# Mutations in a nanobody designed against a blue copper protein

The target is a bacterial blue (type 1) copper domain-containing protein.

Target sequence: MLNRFRAVFVFLVFCGGSLIAAEHEVGQKNKGFTVESLKIKVGDVVSFPNYDTFYHNVYSLSPTKIFDLGSYSQGKTQKVKFEKPGKITVQCAIHPEMKMTIDVQ

Starting nanobody, numbered sequentially along the chain: EVQLVESGGGLVQAGGSLRLSCAASGFTVSDYLMGWYRQAPGKQRVVVASILSSGIPVYANSVKGRFTISRDNAKNTVYLQMNSLKPEDTAVYYCARFGRDGLRWSPSWGQGTQVTVSS

Modelled complex:
């Protein structure tokens, strides 16, 4: 029973014909990220919900996007906007084997 | 006002040790991703070691096993213990805080402290 969660939400904003950034989900479940690699566009947002019963962290030390979202419990979500092209390795500080890659184009 | 004050740099022979300190004010170091970066003459500033808000350290491959990042939350200070120093470690060392300002993640930097390793 392998669930792949790929949610691309397109929000139409009718204010002078602006382009709308997509939102993507990378979950944290069973001590892993639900997506191993993700290609997104500059300006897109990624959410990192915690589906496990224990705490997770989400961080990046990749030069083009450095962040540390801290640790958070089940049911909580943190979001990151990616504003520069590049490849970003995203990890959990609590579970060192948890890694995924975001390729911002 | 966020301030980061580095100290502990100096001249040391290869194989020697130094301990750098970064005294922080205006914020609590344990709430933030903190790091040590270095810049050699004519080179880009690069990461040496980071300590995540969780307290877990991460190191550049070139310093693993020789350098240790730590923090003392009671003193609001981040340290870099540098052992088995090499001439290649010669650089200005900067303390950094990576914080969120609205939707942006940006560093705050100290003034730097010079480390010179002679052969």
């Amino acid at each position: 029973m392998l669930n792949r969660f790929r949610a691309v939400f397109v929000f139409l904003v009718f204010c002078g014909g602006s382009l709308i950034a997509a939102e993507h989900e990378v979950g944290q479940k069973n001590k892993g990220f639900t997506v191993e690699s993700l290609k997104i566009k500059v300006g897109d947002v990624v959410s990192f919900p915690n589906y496990d019963t224990f705490y997770h962290n989400v961080y990046s030390l990749s030069p083009t996007k450095i962040f540390d979202l801290g640790s958070y419990s089940q049911g909580k979500t943190q979001k990151v906007k990616f504003e520069k092209p590049g490849k970003i390795t995203v990890q959990c500080a609590i579970h060192p084997e948890m890694k995924m890659t975001i390729d911002v184009q | 006002e966020v301030q980061l004050v580095e100290s502990g740099g100096g001249l040391v022979q290869a194989g020697g040790s130094l301990r750098l300190s970064c005294a922080a004010s205006g914020f609590t170091v344990s709430d933030y991703l903190m790091g040590w970066y270095r810049q050699a003459p004519g080179k880009q500033r690069v990461v040496v070691a980071s300590i995540l808000s969780s307290g877990i350290p991460v190191y550049a491959n070139s310093v693993k096993g020789r350098f240790t990042i730590s923090r003392d939350n009671a003193k609001n200070t981040v340290y870099l213990q540098m052992n088995s120093l090499k001439p290649e470690d010669t650089a200005v060392y900067y303390c950094a805080r990576f914080g969120r300002d609205g939707l942006r993640w940006s560093p705050s930097w100290g003034q730097g402290t010079q480390v010179t390793v002679s052969s």

Every structure and effect reported here comes from computational prediction, not from measurement.

(1) Leu33Phe enlarges a CDR1 side chain that rests on target Leu61 and Asp68. The variant is a weaker predicted hit than the starting design, which remains the baseline. Phe33 also reaches target Ile66 and Phe67, while binder Leu52 leaves target Ala93. The contacts do not clearly explain the decline.

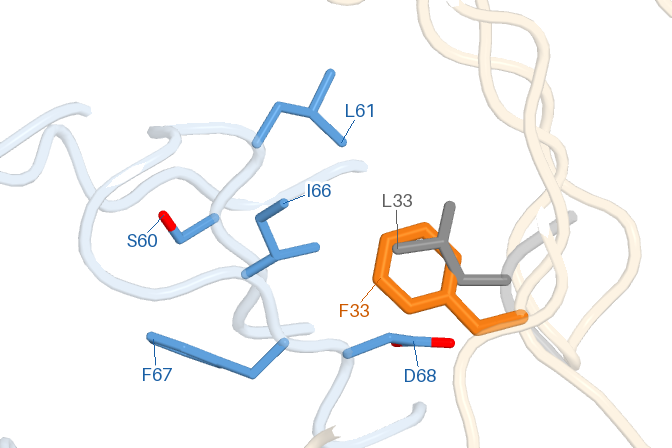
Leu33Phe, with the old side chain in gray, the new one in orange, and target residues including Leu61, Ile66, Phe67 and Asp68 in blue. In every panel, a dashed line is a polar contact in that particular model; the text follows the consensus of the predictions, so the two can differ.

(2) Leu33Val shortens the same residue, and Ile56Met replaces a CDR2 side chain lying against target Ala93. Predicted binding is far worse than that of the baseline. The variant cannot be placed reliably on the target, and neither mutation can be singled out.

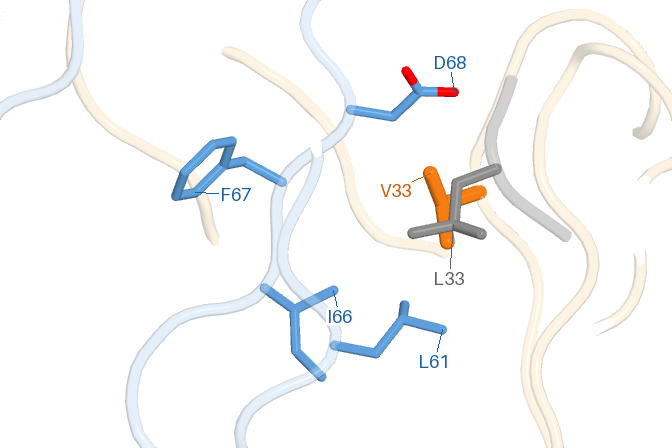
Leu33Val beside target Leu61, Ile66, Phe67 and Asp68.

(3) Val58Ile in CDR2 and Phe98Ala in CDR3 alter residues that touch target Leu61 and Ile66, respectively. With both, the binder is predicted to grip the target better, and it becomes the baseline. In a shifted pose, Ile58 adds target Tyr59 and Ala98 adds target Phe67. Framework Tyr37 meets target Leu61 and hydrogen-bonds to its backbone, although binder Ser53 loses its bonds to target Asp68. Removing the ring may let the framework settle closer, but the two mutations are not separated here.

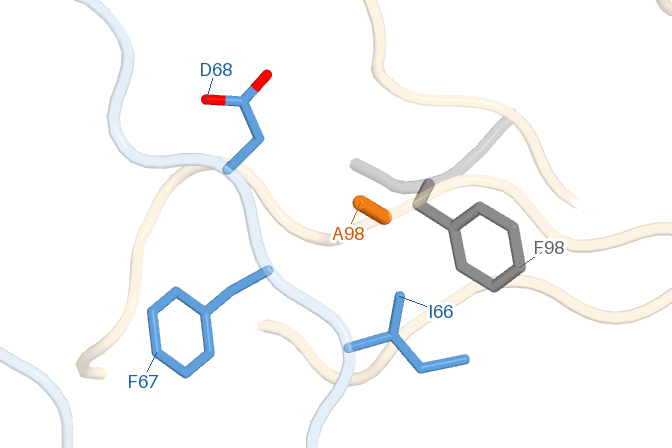
Phe98Ala beside target Ile66, Phe67 and Asp68.

(4) Ala98His and Leu103Asp change two CDR3 residues, the first touching target Ile66 and Phe67, the second target Val45 and Lys79. Our model suggests that the pair greatly hinders recognition of the target. The pose moves, His98 retains only target Ile66, Asp103 has no stable partner, and binder Tyr37 leaves target Leu61. Added bulk at 98 and lost hydrophobic packing at 103 could both contribute.

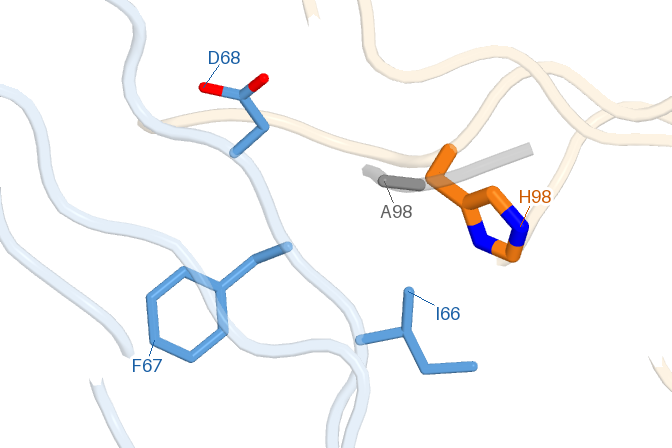
Ala98His with target Ile66, Phe67 and Asp68.

(5) Gly102Ser adds a side chain to a CDR3 residue whose backbone hydrogen-bonds to target Lys65 and Lys81. The variant is a weaker predicted hit than the baseline. Ser102 loses both bonds and only grazes target Lys79, while binder Leu103 leaves target Val45. Glycine may permit a loop shape that serine disfavors.

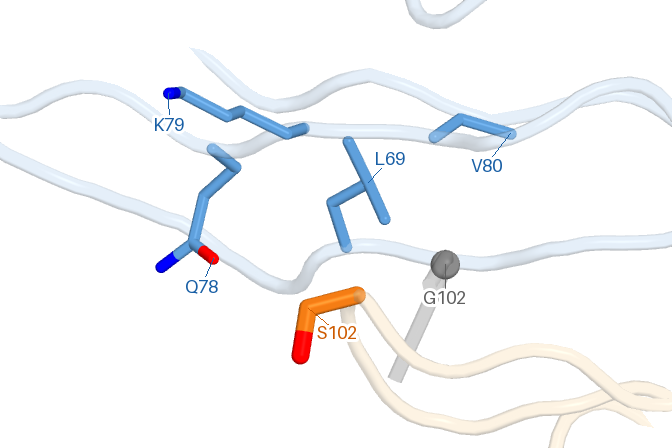
Gly102Ser near target Leu69, Gln78, Lys79 and Val80.

(6) Ala98Phe restores the ring where alanine touches target Ile66 and Phe67, and Pro107Val replaces another CDR3 contact with Ile66. Computed binding is worse than that of the baseline. Phe98 keeps only target Ile66, Val107 makes no lasting contact, and the shifted pose separates binder Tyr37 from target Leu61. This fits the idea that bulk at 98 holds the framework away, though Val107 may share responsibility.

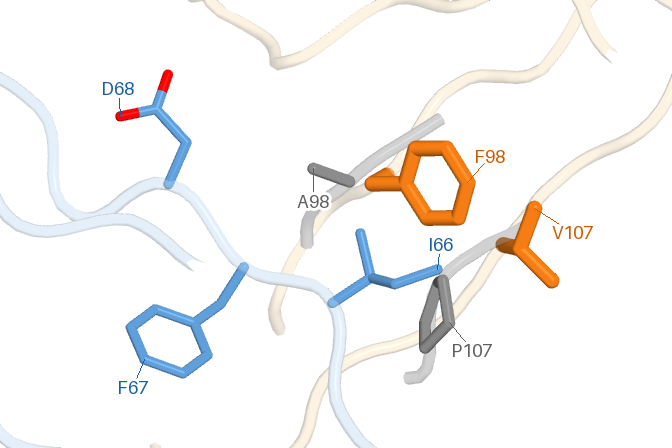
Ala98Phe and Pro107Val with target Ile66, Phe67 and Asp68.

(7) Gly99Arg and Gly102Ala replace two CDR3 glycines whose backbones hydrogen-bond to the target, the first at Ile66 and Asp68, the second at Lys65 and Lys81. With these mutations, the binder is expected to grip the target worse. Ala102 keeps its bonds and adds packing against target Phe67 and Val80, whereas Arg99 loses both of its bonds. That points toward Arg99 without isolating it.

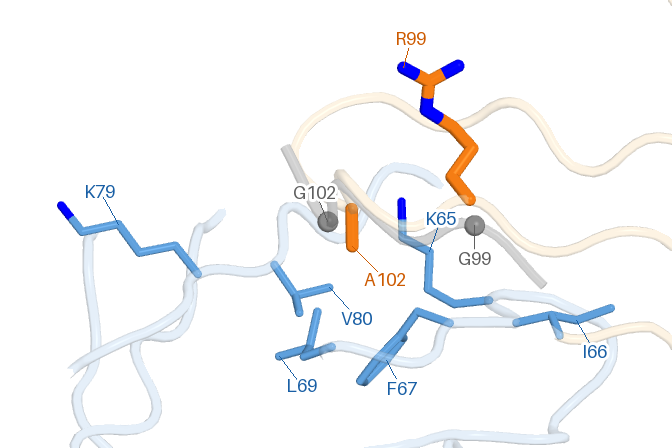
Gly99Arg and Gly102Ala near target Lys65, Ile66, Phe67 and Val80.

(8) Leu33Asn puts a polar residue where leucine contacts target Tyr59, Leu61 and Asp68, and Ser106Tyr enlarges a CDR3 residue that just brushes target Glu83. Our model suggests that the pair severely hinders recognition. No reliable pose emerges, so lost hydrophobic packing at 33 is only one possible cause.

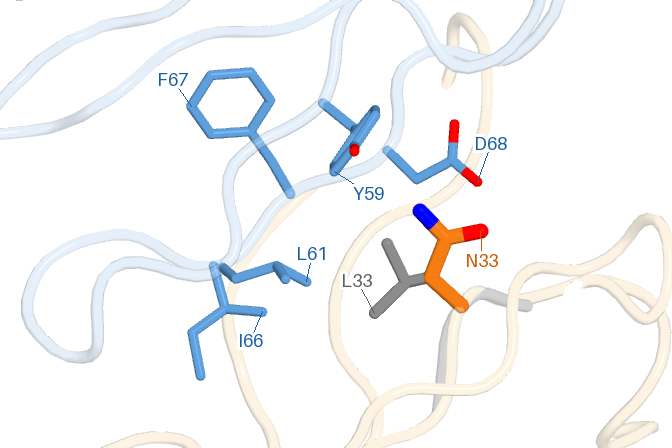
Leu33Asn, with the variant laid onto the earlier pose, near target Tyr59, Leu61 and Asp68.

(9) Ala98His alone replaces the methyl group lying against target Ile66 and Phe67. The variant is a far weaker predicted hit than the baseline. His98 scarcely reaches target Ile66, the pose shifts, and binder Tyr37 again loses target Leu61. Histidine is thus damaging without Leu103Asp, probably because a large polar ring fits this hydrophobic spot poorly.

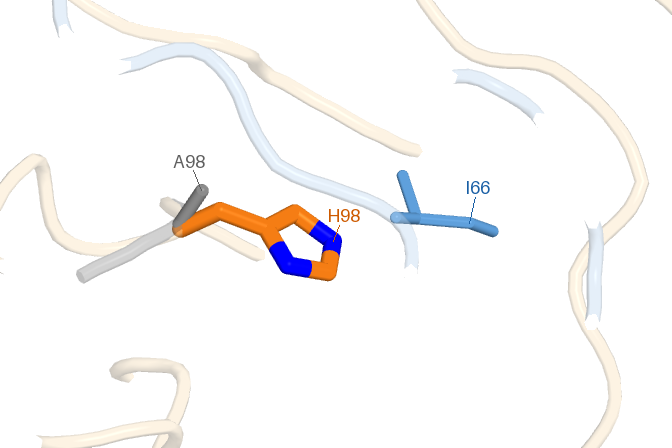
Ala98His near target Ile66, with the old binder laid onto the new pose.

(10) Ala96Trp places a large ring at the base of CDR3, where alanine makes only marginal contact with target Ile66. Modelled binding is far worse than that of the baseline. Trp96 does pack against Ile66, but binder Tyr37 loses target Leu61 and binder Leu33 loses target Tyr59. The ring may wedge the surfaces apart.

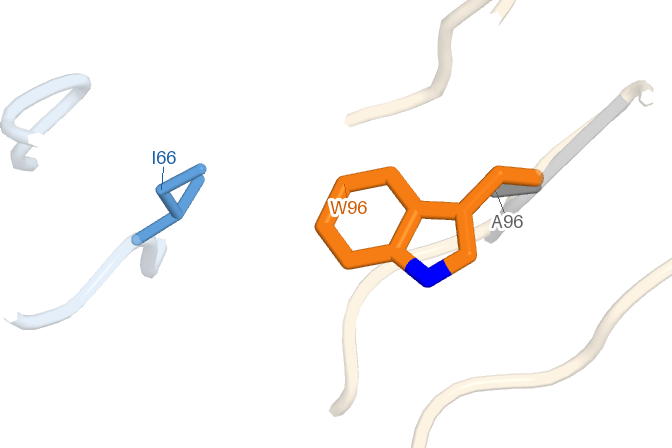
Ala96Trp near target Ile66, with the old binder laid onto the new pose.

(11) Leu52Arg brings a positive charge to a CDR2 position touching target Ala93. With it, the binder is predicted to grip the target better, and Arg52 joins Ile58 and Ala98 in the baseline. Arg52 keeps target Ala93 and forms a salt bridge with target Asp68, the likely source of the gain. Framework Trp109 also picks up target Pro63.

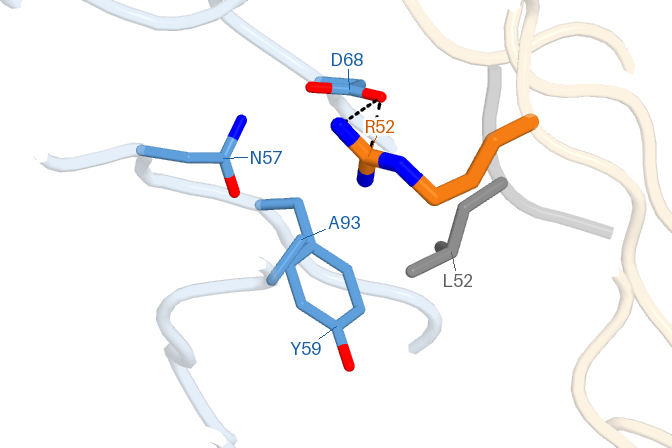
Leu52Arg among target Asn57, Tyr59, Asp68 and Ala93.

(12) Leu103Asp alone removes the leucine resting on target Val45 and Lys79. Our model suggests that it strongly hinders recognition. Asp103 finds no persistent contact, and binder Gly102 loses its backbone bond to target Lys81. In this loop arrangement, a carboxylate appears unable to replace hydrophobic packing, despite the target's lysines.

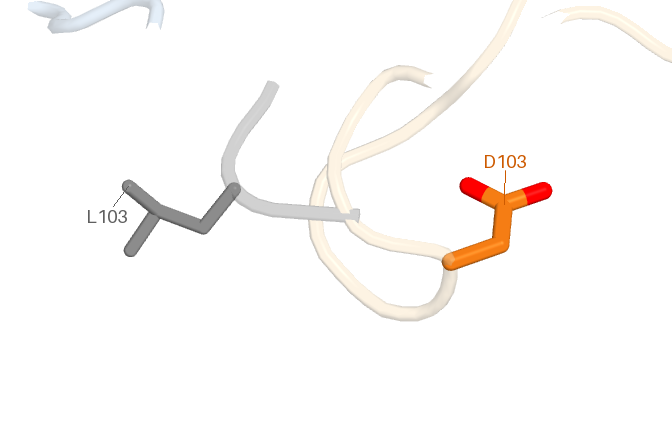
Leu103Asp, with the old binder laid onto the new pose and no target residue close enough to draw.

(13) Trp105Phe shrinks a CDR3 residue lying against target Lys84, and Ser106Trp enlarges a neighbor with no stable contact. The variant is a much weaker predicted hit than the baseline. Its placement is too uncertain for contacts to explain the loss or assign it to either mutation.

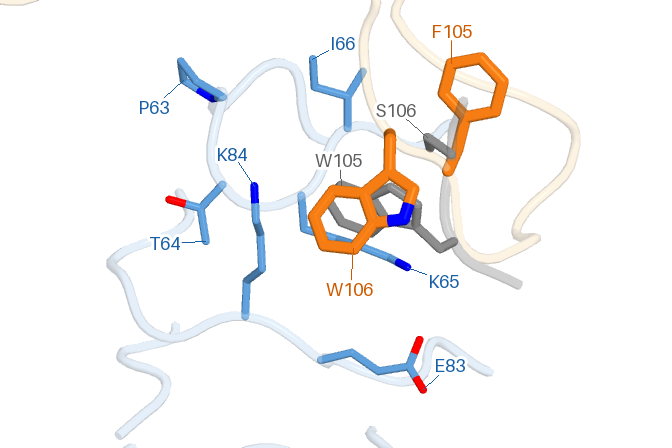
Trp105Phe and Ser106Trp near target Lys65, Ile66, Glu83 and Lys84.

(14) Gly99Ala alters the glycine paired with the backbone of target Ile66 and Asp68, while Leu103Asp again removes the leucine on target Val45 and Lys79. Predicted binding is on par with that of the baseline, which is retained. Ala99 disengages, but in a shifted pose Asp103 touches target Lys79 and pairs with the backbone of target Lys81, and binder Arg100 hydrogen-bonds to target Gln78. Comparison with variant 12 shows that Gly99Ala offsets the aspartate's cost, perhaps by rearranging CDR3.

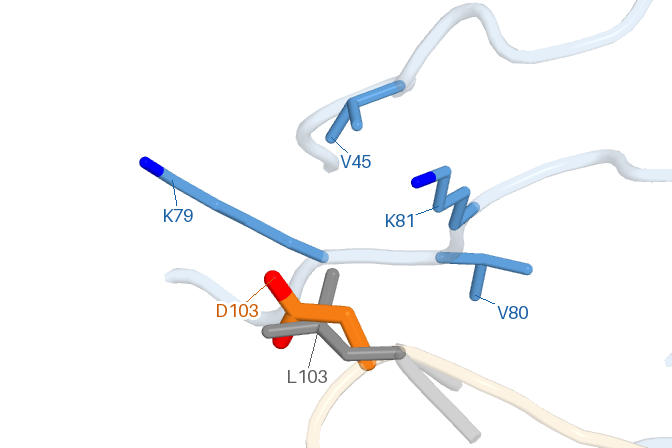
Leu103Asp beside target Val45, Lys79, Val80 and Lys81.

(15) Leu103Ser replaces the same contact with target Val45 and Lys79, and Ser106Ile changes a residue without a regular partner. With both, the binder is expected to grip the target far worse. Ser103 only skims target Lys65 and Glu83, and Ile106 remains unengaged. Loss of the leucine's packing, with nothing to compensate, is a plausible but unisolated cause.

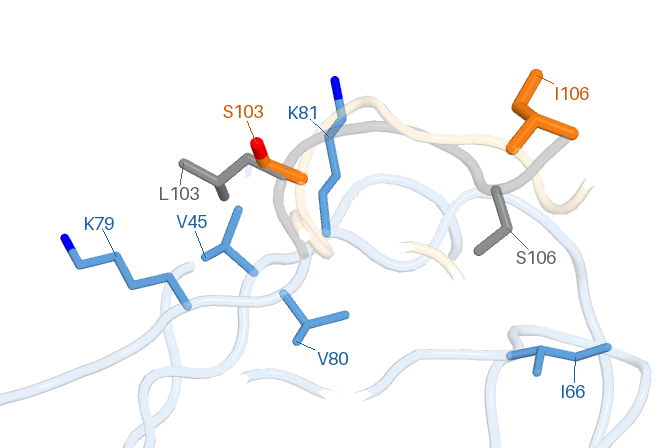
Leu103Ser and Ser106Ile with target Val45, Ile66, Lys79 and Lys81.

(16) Ser50Thr adds a methyl group to a CDR2 residue on target Leu61, and Gly102Asn replaces the glycine bonded to the backbone of target Lys81. Our model suggests that the pair greatly hinders recognition. Thr50 keeps its contact, while Asn102 loses the bond and makes only glancing contacts. The resemblance to variant 5 implicates position 102, although Thr50 is not tested alone.

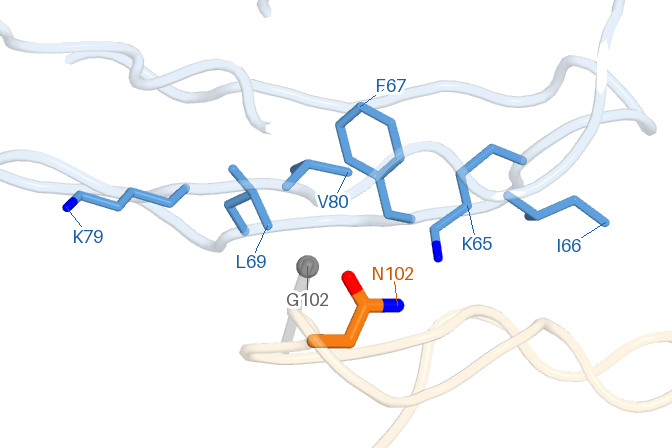
Gly102Asn near target Lys65, Phe67, Lys79 and Val80.

(17) Ala98Trp puts the largest side chain where alanine meets target Ile66 and Phe67. The variant is a far weaker predicted hit than the baseline. Trp98 touches both residues and target Asp68, but the binder adopts a different pose. As with histidine, the ring probably cannot fit the arrangement that alanine allows.

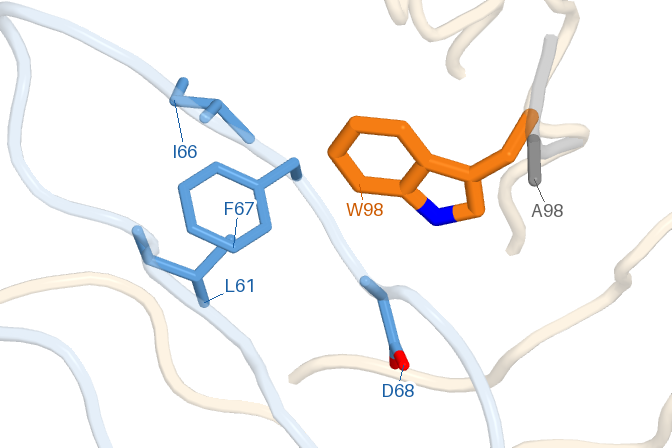
Ala98Trp near target Leu61, Ile66, Phe67 and Asp68, with the old binder laid onto the new pose.

(18) Arg52Leu removes the arginine that bridges to target Asp68 and touches target Ala93, and Pro107Thr replaces a proline that now lacks a stable contact. Computed binding is better than that of the baseline, and both mutations are carried forward. In a shifted pose, Thr107 meets target Ile66, Leu52 lies against target Tyr59 and Asp68, and binder Ser53 regains its bonds to Asp68, while binder Gly99 loses its backbone pairing. Only Pro107Thr distinguishes this design from variant 3, so threonine accounts for the gain over that design, possibly by relieving proline's backbone constraint.

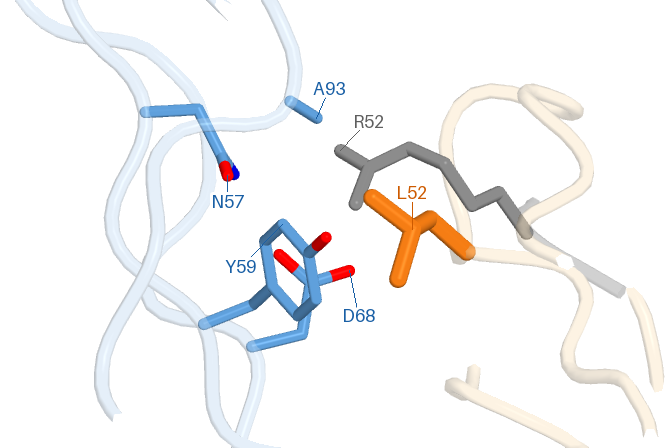
Arg52Leu among target Asn57, Tyr59, Asp68 and Ala93.

(19) Leu52Phe enlarges the residue resting on target Tyr59 and Asp68. With it, the binder is predicted to grip the target about the same, and the baseline stands. Phe52 adds target Ala93, but binder Ile56 loses that contact and binder Ser53 loses its bonds to target Asp68. The gains and losses may cancel.

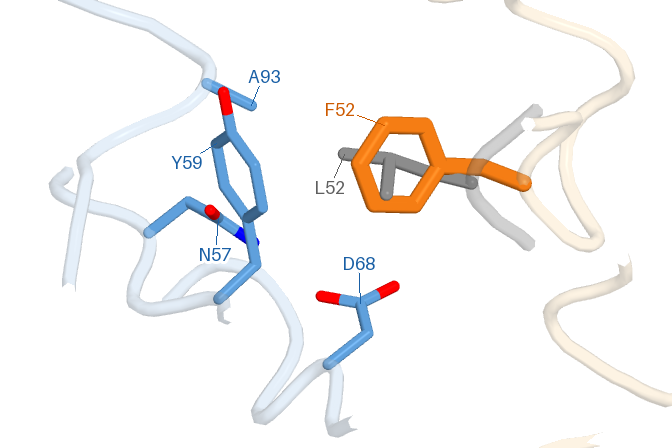
Leu52Phe among target Asn57, Tyr59, Asp68 and Ala93.

The best design overall is variant 18, which carries Val58Ile, Phe98Ala and Pro107Thr. Its predicted binding is far better than that of the starting nanobody, and its interface is modelled with confidence.

Final sequence: EVQLVESGGGLVQAGGSLRLSCAASGFTVSDYLMGWYRQAPGKQRVVVASILSSGIPIYANSVKGRFTISRDNAKNTVYLQMNSLKPEDTAVYYCARAGRDGLRWSTSWGQGTQVTVSS

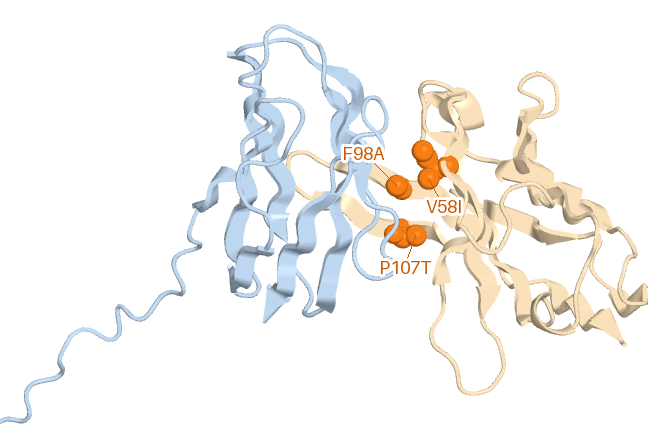
The final complex, with the target in pale blue, the binder in pale orange, and side chains that differ from the start as orange spheres.

The predictions favor a binder that covers target Tyr59, Leu61 and Ile66 with closely fitting, largely hydrophobic side chains. Binder Leu33 and Ile58 serve this purpose alongside framework Tyr37, Val47 and Trp109, with Tyr37 also bonding to the backbone of target Leu61. Near target Ile66, the preferred binder residues are small: alanine at 96 and 98, and threonine at 107. Target Asp68 can be engaged either by a salt bridge from binder Arg52 or by hydrogen bonds from Ser53 next to Leu52, and phenylalanine is also tolerated at 52.

Further along CDR3, the predictions favor glycine at 102 and a hydrophobic Leu103 against target Val45 and Lys79, with binder Trp105 covering target Phe67, Leu69 and Val80 in the final pose. They disfavor rings at 33, 96 and 98, even where these add contacts, as well as polar replacements at 102. Polar residues at 103 also fare poorly unless another mutation compensates, as Gly99Ala does for aspartate. Larger residues at 106 and shorter ones at 33 warrant caution, though they appear only in poorly performing pairs and their individual effects are unknown.